Fitting a nanobody to a DUF3240 domain-containing protein

The site on the DUF3240 domain-containing protein of Metallibacterium scheffleri posed a problem of mixed chemistry. Aliphatic side chains and a tryptophan offered surface to bury, but alongside them lay aspartates, which are costly to remove from water without a polar partner. All structures and effects on binding described here were computational judgments from structure prediction, not measurements.

Target sequence: MNHDTDTLQLVLIAPRAVEDALLDALLTAQPALGGFSTLRIDGHAEDFRRASVRELVRGRIERTQFTLVLPTARVAQLLDALGTQFKGAGLHWWTTPVNDHGRLA

Starting nanobody sequence: DVQLVESGGGLVQPGGSLRLSCAASESISSFNFMAWYRQGPGEQRELVAVIFGGGSPRYADSVKGRFTISRDNAKNMVYLLMSNLRPEDTAVYYCNRSVTGPWGQGTQVTVSS

Computed backbone of the complex, before any changes:
């Protein structure tokens, strides 16, 4: 599974408006991504450009967090594809190193 | 869209060093990543190193500890410093912000005694 590069955790934060499209993109990605998880979260920010003034008054914005564990090369491939498909859609992402992972035997 | 020009390749002896350069035609500060790939004779192109938008580098296992990717956003440059080169590092090296292309002409690195 980790043949050529380090394993990373990729976190994607998506506005509700793109949640279903992003989920579909991840579920149909080739090669298959394996498992990933989602969490419905509230985003809190000082400034969200397009809708942020009204959302700042409420102090929370609905977002969905997607969490994937992938080799570095696959993360780059996915960011490339998502950057094209979801250009300007307000996706945020980050990675963290994964020291070890596996299925319990 | 973005034009990327690779340079700095050449013929070196095993154990030698080279620094490759990648000049971008526009600002690289907003790219999700920049990466170096290589393609040896009769081989598929493979990822060598990636530098993510936040500056974090990652490397293929085969080059870890020997190669260093870096960038200079002010100059729109990405670099690959290669040390302790081996014959199996012989390849055409390409930089890109995408995994699918378009690809530049690349720069040839040949490691031979």
């Amino acid at each position: 599974m980790n043949h050529d590069t380090d394993t990373l955790q990729l976190v994607l934060i998506a506005p509700r408006a793109v949640e279903d499209a992003l989920l579909d993109a991840l579920l149909t990605a080739q090669p298959a991504l394996g498992g990933f998880s989602t969490l419905r979260i509230d985003g809190h920010a000082e400034d969200f450009r397009r809708a942020s003034v009204r959302e700042l008054v409420r102090g929370r914005i609905e977002r969905t967090q997607f969490t994937l564990v992938l080799p570095t090369a696959r993360v780059a491939q996915l960011l490339d594809a998502l950057g094209t498909q979801f250009k300007g859609a307000g996706l945020h992402w980050w990675t963290t190193p994964v020291n070890d992972h596996g299925r319990l035997a | 869209d973005v034009q990327l020009v690779e340079s700095g390749g050449g013929l070196v002896q095993p154990g030698g060093s080279l620094r490759l350069s990648c000049a971008a035609s526009e600002s690289i500060s907003s790219f999700n990543f920049m990466a170096w790939y290589r393609q040896g004779p009769g081989e598929q192109r493979e990822l060598v190193a990636v530098i993510f938008g936040g500056g974090s580098p990652r490397y293929a296992d085969s080059v870890k500890g020997r190669f260093t990717i870096s960038r200079d956003n002010a100059k729109n440059m990405v670099y690959l410093l290669m040390s302790n080169l081996r014959p199996e590092d012989t390849a055409v090296y390409y930089c890109n912000r995408s995994v699918t292309g378009p690809w530049g002409q690349g720069t040839q690195v040949t490691v031979s005694s």

Residues are numbered sequentially along each chain, without an antibody numbering scheme. In the starting model, the binder's three variable loops, CDR1 to CDR3, met the target's helices and strands, while its framework reached the N-terminal loop. Each design was built on and compared with the best one so far, called the reference, which was initially the starting nanobody.

Design 1. With V99R, the predicted association with the target deteriorated sharply. In CDR3, V99 had rested against target Q77 and D80 and made a backbone hydrogen bond to D80. The variant could not be placed reliably. Arginine may have been too long for this position, despite the nearby negative charge.

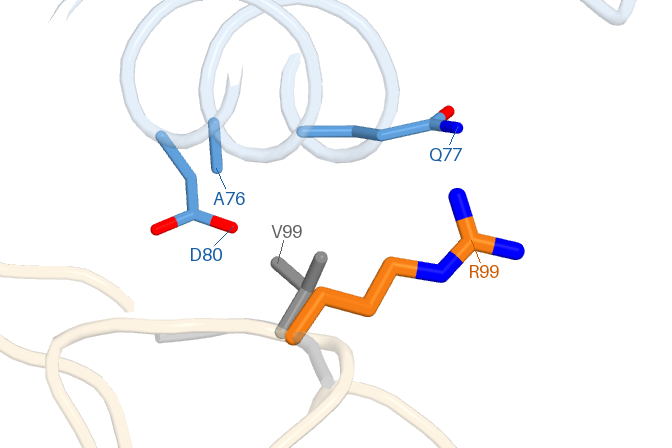
V99R is shown near target A76, Q77 and D80, with the old side chain gray, the new one orange and target residues blue. Throughout, dashed lines are the polar contacts of just the one model drawn; the text counts only contacts that most of the models share.

Design 2. Per the model, G53S with V99P probably left recognition intact, and the reference was retained. Binder position 53, in CDR2, only grazed target W93 as either residue. P99 still lay against target Q77 and D80, but the backbone hydrogen bond disappeared, consistent with proline's lack of an amide hydrogen.

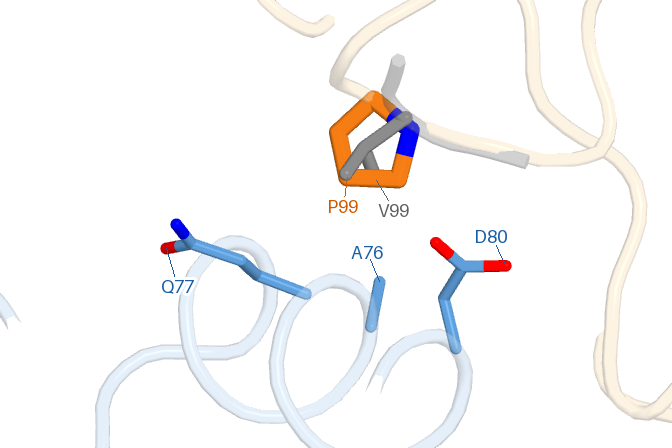
V99P is shown with target A76, Q77 and D80.

Design 3. The computed effect of Y59W with S98T was to reduce binding. In CDR2, Y59 had brushed target D4, T5 and D6, and tryptophan brushed only the latter two. In CDR3, T98 leaned on target D80 where serine had made a hydrogen bond. Neither edit could be blamed separately.

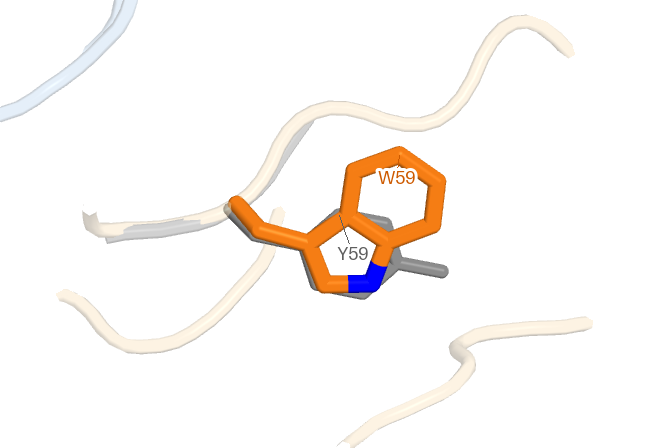
Y59W is shown with no target residue near enough to draw.

Design 4. For the R58L and Y59N variant, modelled binding fell steeply. Binder R58, in CDR2, had lain against target L8 and T72, whereas Y59 made only glancing contacts. No dependable pose emerged, so the position of the shorter side chains remained unknown.

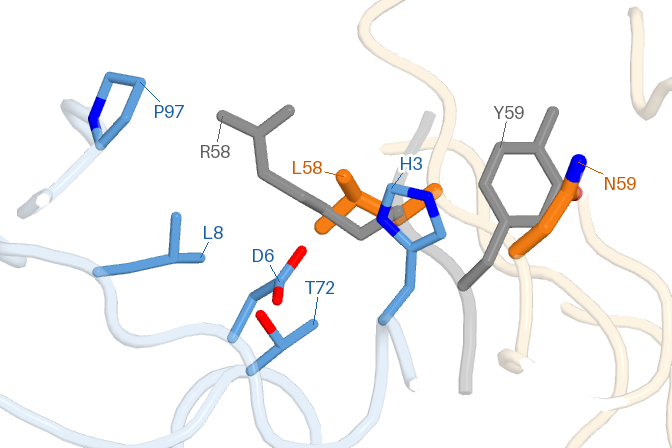
R58L and Y59N are shown with target H3, D6, L8, T72 and P97.

Design 5. With V99P and T100S, association seemed to deteriorate in the model. P99 again kept its packing but lost the backbone hydrogen bond, and binder position 100 still only skimmed target D80. Elsewhere, binder E46 came near the like-charged target D4. That repulsion may have contributed, since the lost bond had been tolerated in design 2.

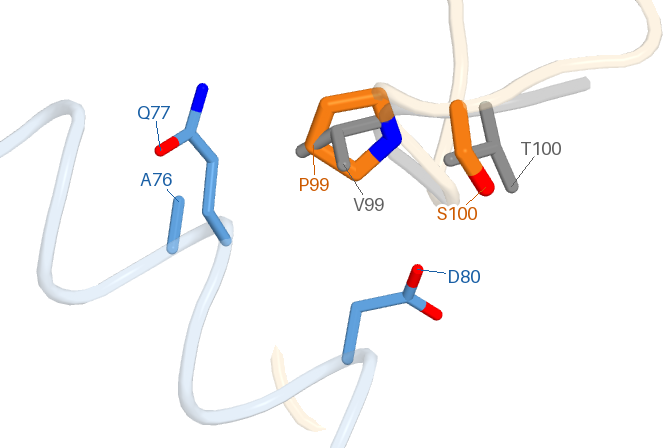
V99P and T100S are shown with target A76, Q77 and D80.

Design 6. Per the model, F52L probably impaired recognition. The CDR2 phenylalanine had covered a largely nonpolar patch formed by target L8, T72, V75, L79 and W93. The leucine variant had no reliable placement, suggesting that hydrophobicity alone could not replace a broad, flat ring.

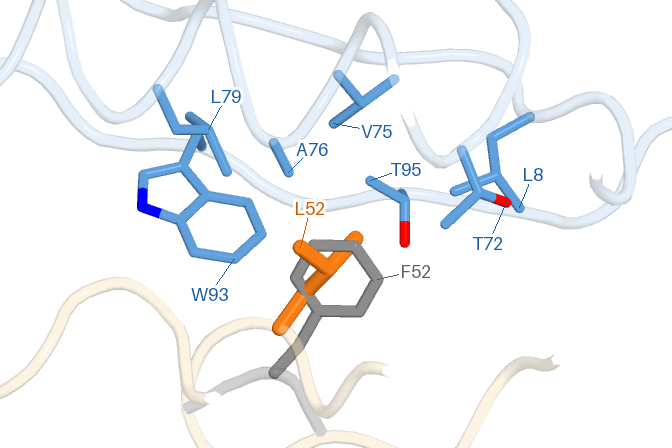
F52L is shown with target residues including L8, T72, V75, L79 and W93.

Design 7. Together, F33R and R58S greatly reduced predicted binding. In CDR1, F33 had pressed against target A76 and D80, while binder R58 had met target L8 and T72. The pair put a charge in place of a ring and removed a long side chain. The resulting pose was uncertain, and the two effects were inseparable.

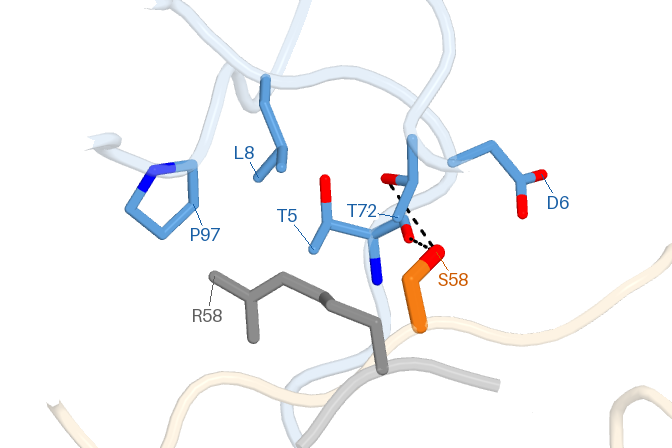
R58S is shown with target T5, D6, L8, T72 and P97.

Design 8. For the R58Y variant, binding was expected to deteriorate greatly. The model found no convincing arrangement of the complex. A rigid ring was apparently a poor substitute for the flexible, positively charged arginine beside target L8 and T72.

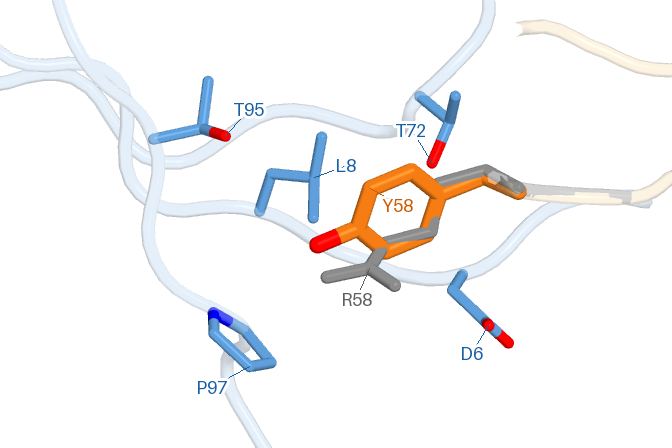
R58Y is shown with target D6, L8, T72, T95 and P97.

Design 9. With P57I, computed association weakened severely. This CDR2 proline had no persistent contact with the target, and the variant had no reliable pose, so contacts did not explain the loss. Proline restricts the backbone and may have helped to position neighboring binder residues.

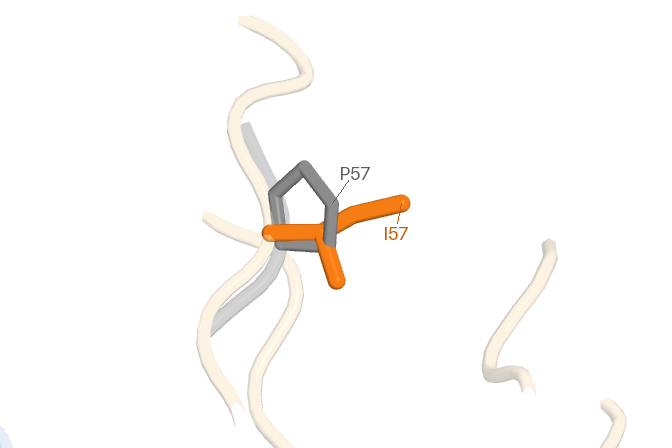
P57I is shown with no target residue within drawing distance.

Design 10. Per the model, F52H probably impaired recognition severely. The binder could no longer be confidently placed on the patch around target V75, L79 and W93. Histidine is aromatic but smaller and more polar than phenylalanine. Taken with F52L, this suggested a need for both size and nonpolar character.

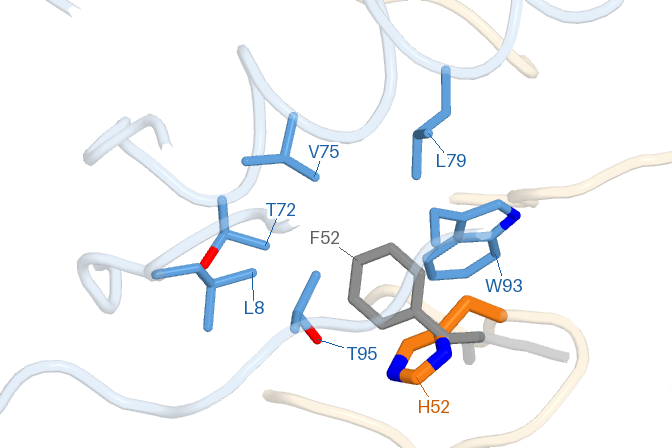
F52H is shown with target L8, T72, V75, L79, W93 and T95.

Design 11. What N32H did to predicted binding was reduce it. In CDR1, N32 had both packed against target W93 and hydrogen-bonded to it. Histidine made only faint contact with target L79, G83 and W93. The looser fit probably outweighed a new contact between binder V50 and target T72.

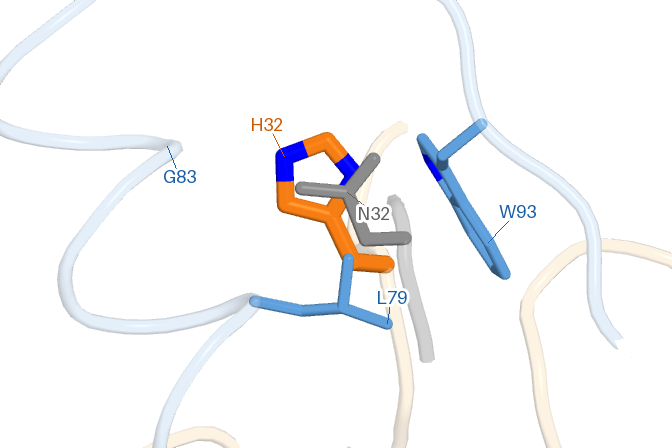
N32H is shown with target L79, G83 and W93.

Design 12. For the F33W variant, modelled binding deteriorated. Tryptophan stayed against target A76, added a hydrogen bond to its backbone, and exchanged contact with target D80 for L79. These plausible contacts did not explain the decline, although the larger ring may have fitted the helix less well.

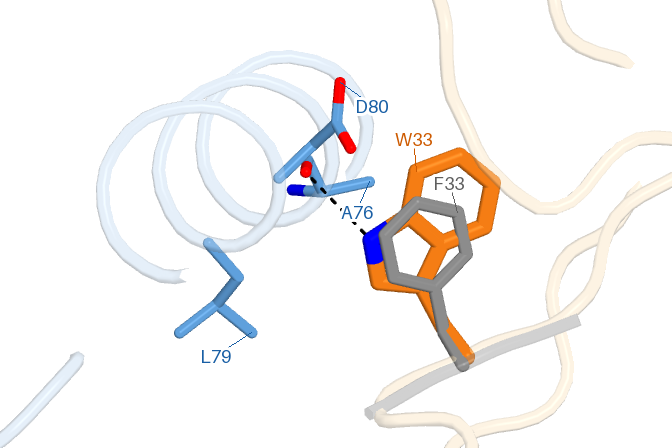
F33W is shown with target A76, L79 and D80.

Design 13. With R58L and T100Q, predicted association fell sharply. No trustworthy pose remained. Binder T100 had scarcely reached target D80, which made the loss of the more closely packed arginine the likelier cause, though this pair could not establish it.

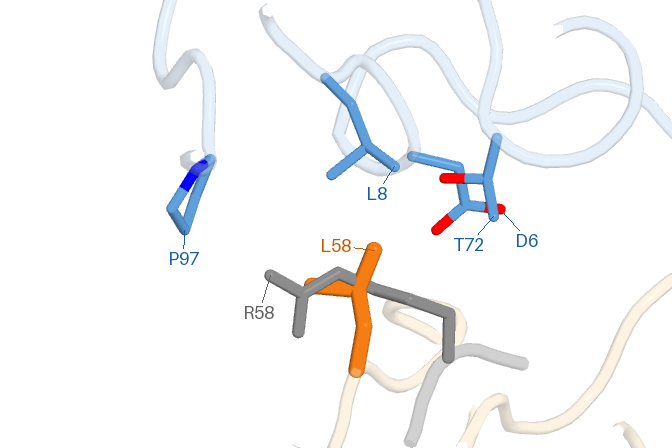
R58L is shown with target D6, L8, T72 and P97.

Design 14. Per the model, R58L alone probably impaired recognition greatly. Placement was again uncertain, so this edit sufficed for a large loss without its partners from designs 4 and 13. Although target L8 is nonpolar, leucine apparently lacked the reach or charge needed here.

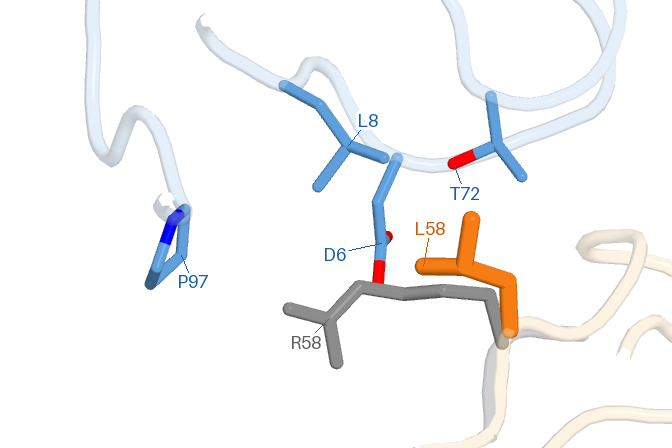
R58L is laid onto the earlier design's pose, beside target D6, L8, T72 and P97.

Design 15. The predicted effect of V99T was to improve binding, and this design became the reference. Threonine kept the contact with target Q77 and the backbone hydrogen bond to D80. It also packed against target A76 and made a further hydrogen bond to D80, where valine had offered packing. Its hydroxyl probably gave the carboxylate a partner while preserving valine's compact, branched shape.

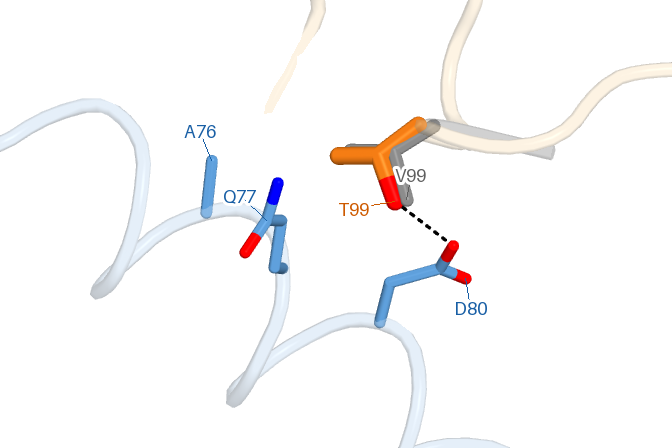
V99T is shown with target A76, Q77 and D80.

Design 16. For R58Y, now on the reference carrying V99T, computed binding again deteriorated greatly. This time tyrosine could be placed, lying against target D6 as well as L8 and T72. Packing was therefore apparently insufficient, and the missing positive charge near D6 was a plausible cause.

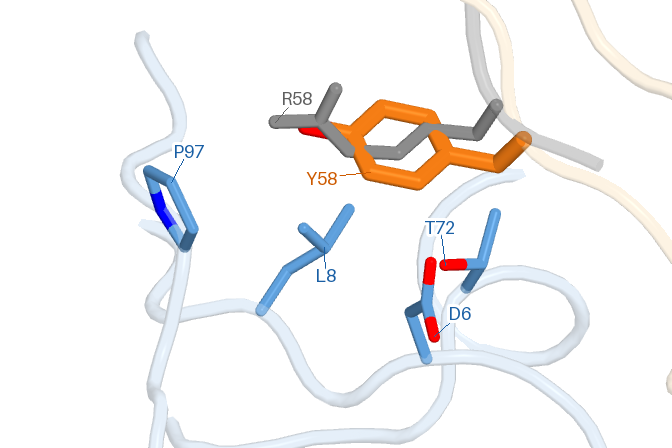
R58Y is shown with target D6, L8, T72 and P97.

Design 17. With G53E and S98R, modelled association improved, and both edits joined V99T in the reference. Like glycine, E53 only grazed target W93. R98 rested against target D80 in place of serine's hydrogen bond. Opposite charges may have helped, but no salt bridge appeared there, and neither edit was tested alone.

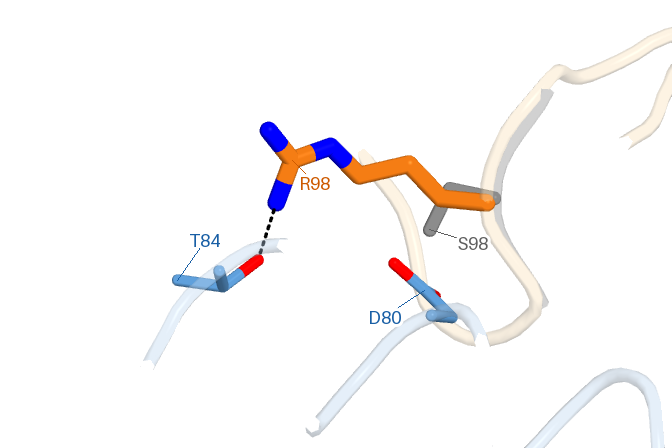
S98R is shown with target D80 and T84.

Design 18. Per the model, N32P probably left recognition intact, and it was not carried forward. Proline lost the hydrogen bond to target W93 but stayed against that residue and also met L79. Comparison with N32H suggested that close packing could make up for the bond.

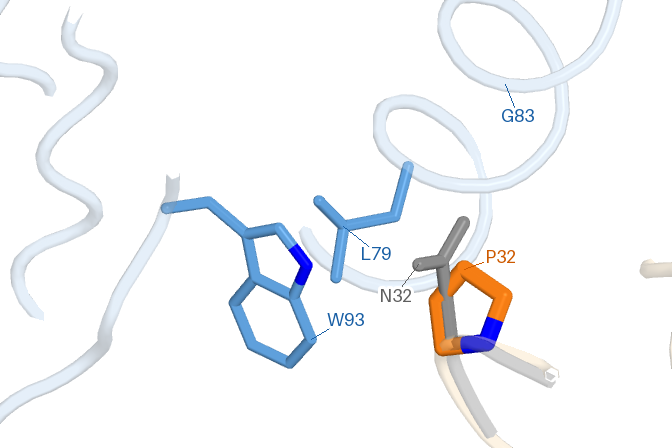
N32P is shown with target L79, G83 and W93.

Design 19. For the T100S variant, predicted binding persisted essentially unchanged, and the reference stood. Both residues made only marginal contact with target D80, so threonine's methyl group seemed to contribute little.

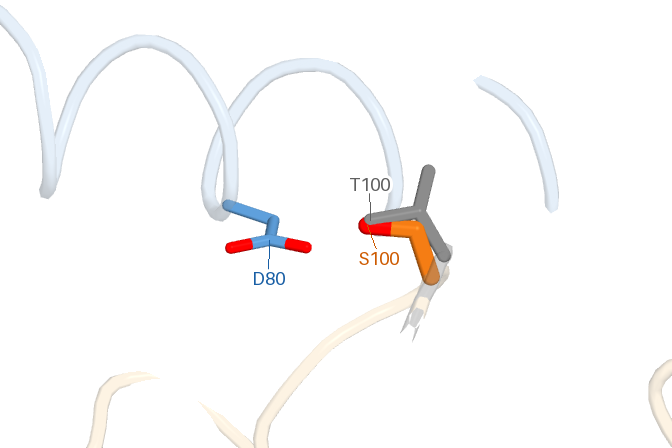
T100S is shown with target D80.

The best overall was design 17, carrying G53E, S98R and V99T. Its predicted binding was far better than that of the starting nanobody, although the interface was modelled with only moderate confidence.

Final nanobody sequence: DVQLVESGGGLVQPGGSLRLSCAASESISSFNFMAWYRQGPGEQRELVAVIFEGGSPRYADSVKGRFTISRDNAKNMVYLLMSNLRPEDTAVYYCNRRTTGPWGQGTQVTVSS

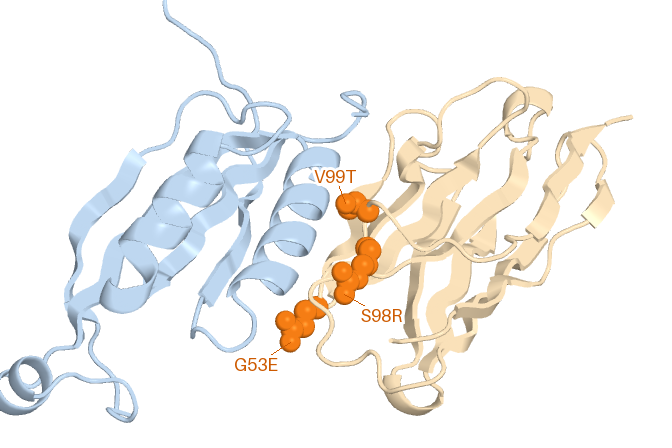
The final complex is shown with the target pale blue, the binder pale orange and the side chains changed from the start as orange spheres.

The predictions favored a binder that covered the target's nonpolar patch with F52 and met the helix with F33, supported by a compact residue at position 32 lying close against target W93. They favored keeping binder P57 and R58, with the arginine packing against target L8 and T72 and, in the final model, forming a salt bridge to D6. The framework contacts went untested: binder K64 also paired with target D6, L47 met target A73, and D61 made a backbone hydrogen bond to target D4 despite lying near the like-charged D6.

Around target D80, the predictions favored a small hydrogen-bonding side chain, threonine, at binder position 99, and arginine at 98 when accompanied by glutamate at 53. They disfavored smaller or more polar residues at 52, tryptophan at 33, histidine at 32, isoleucine at 57, arginine at 99, and every replacement tried for R58.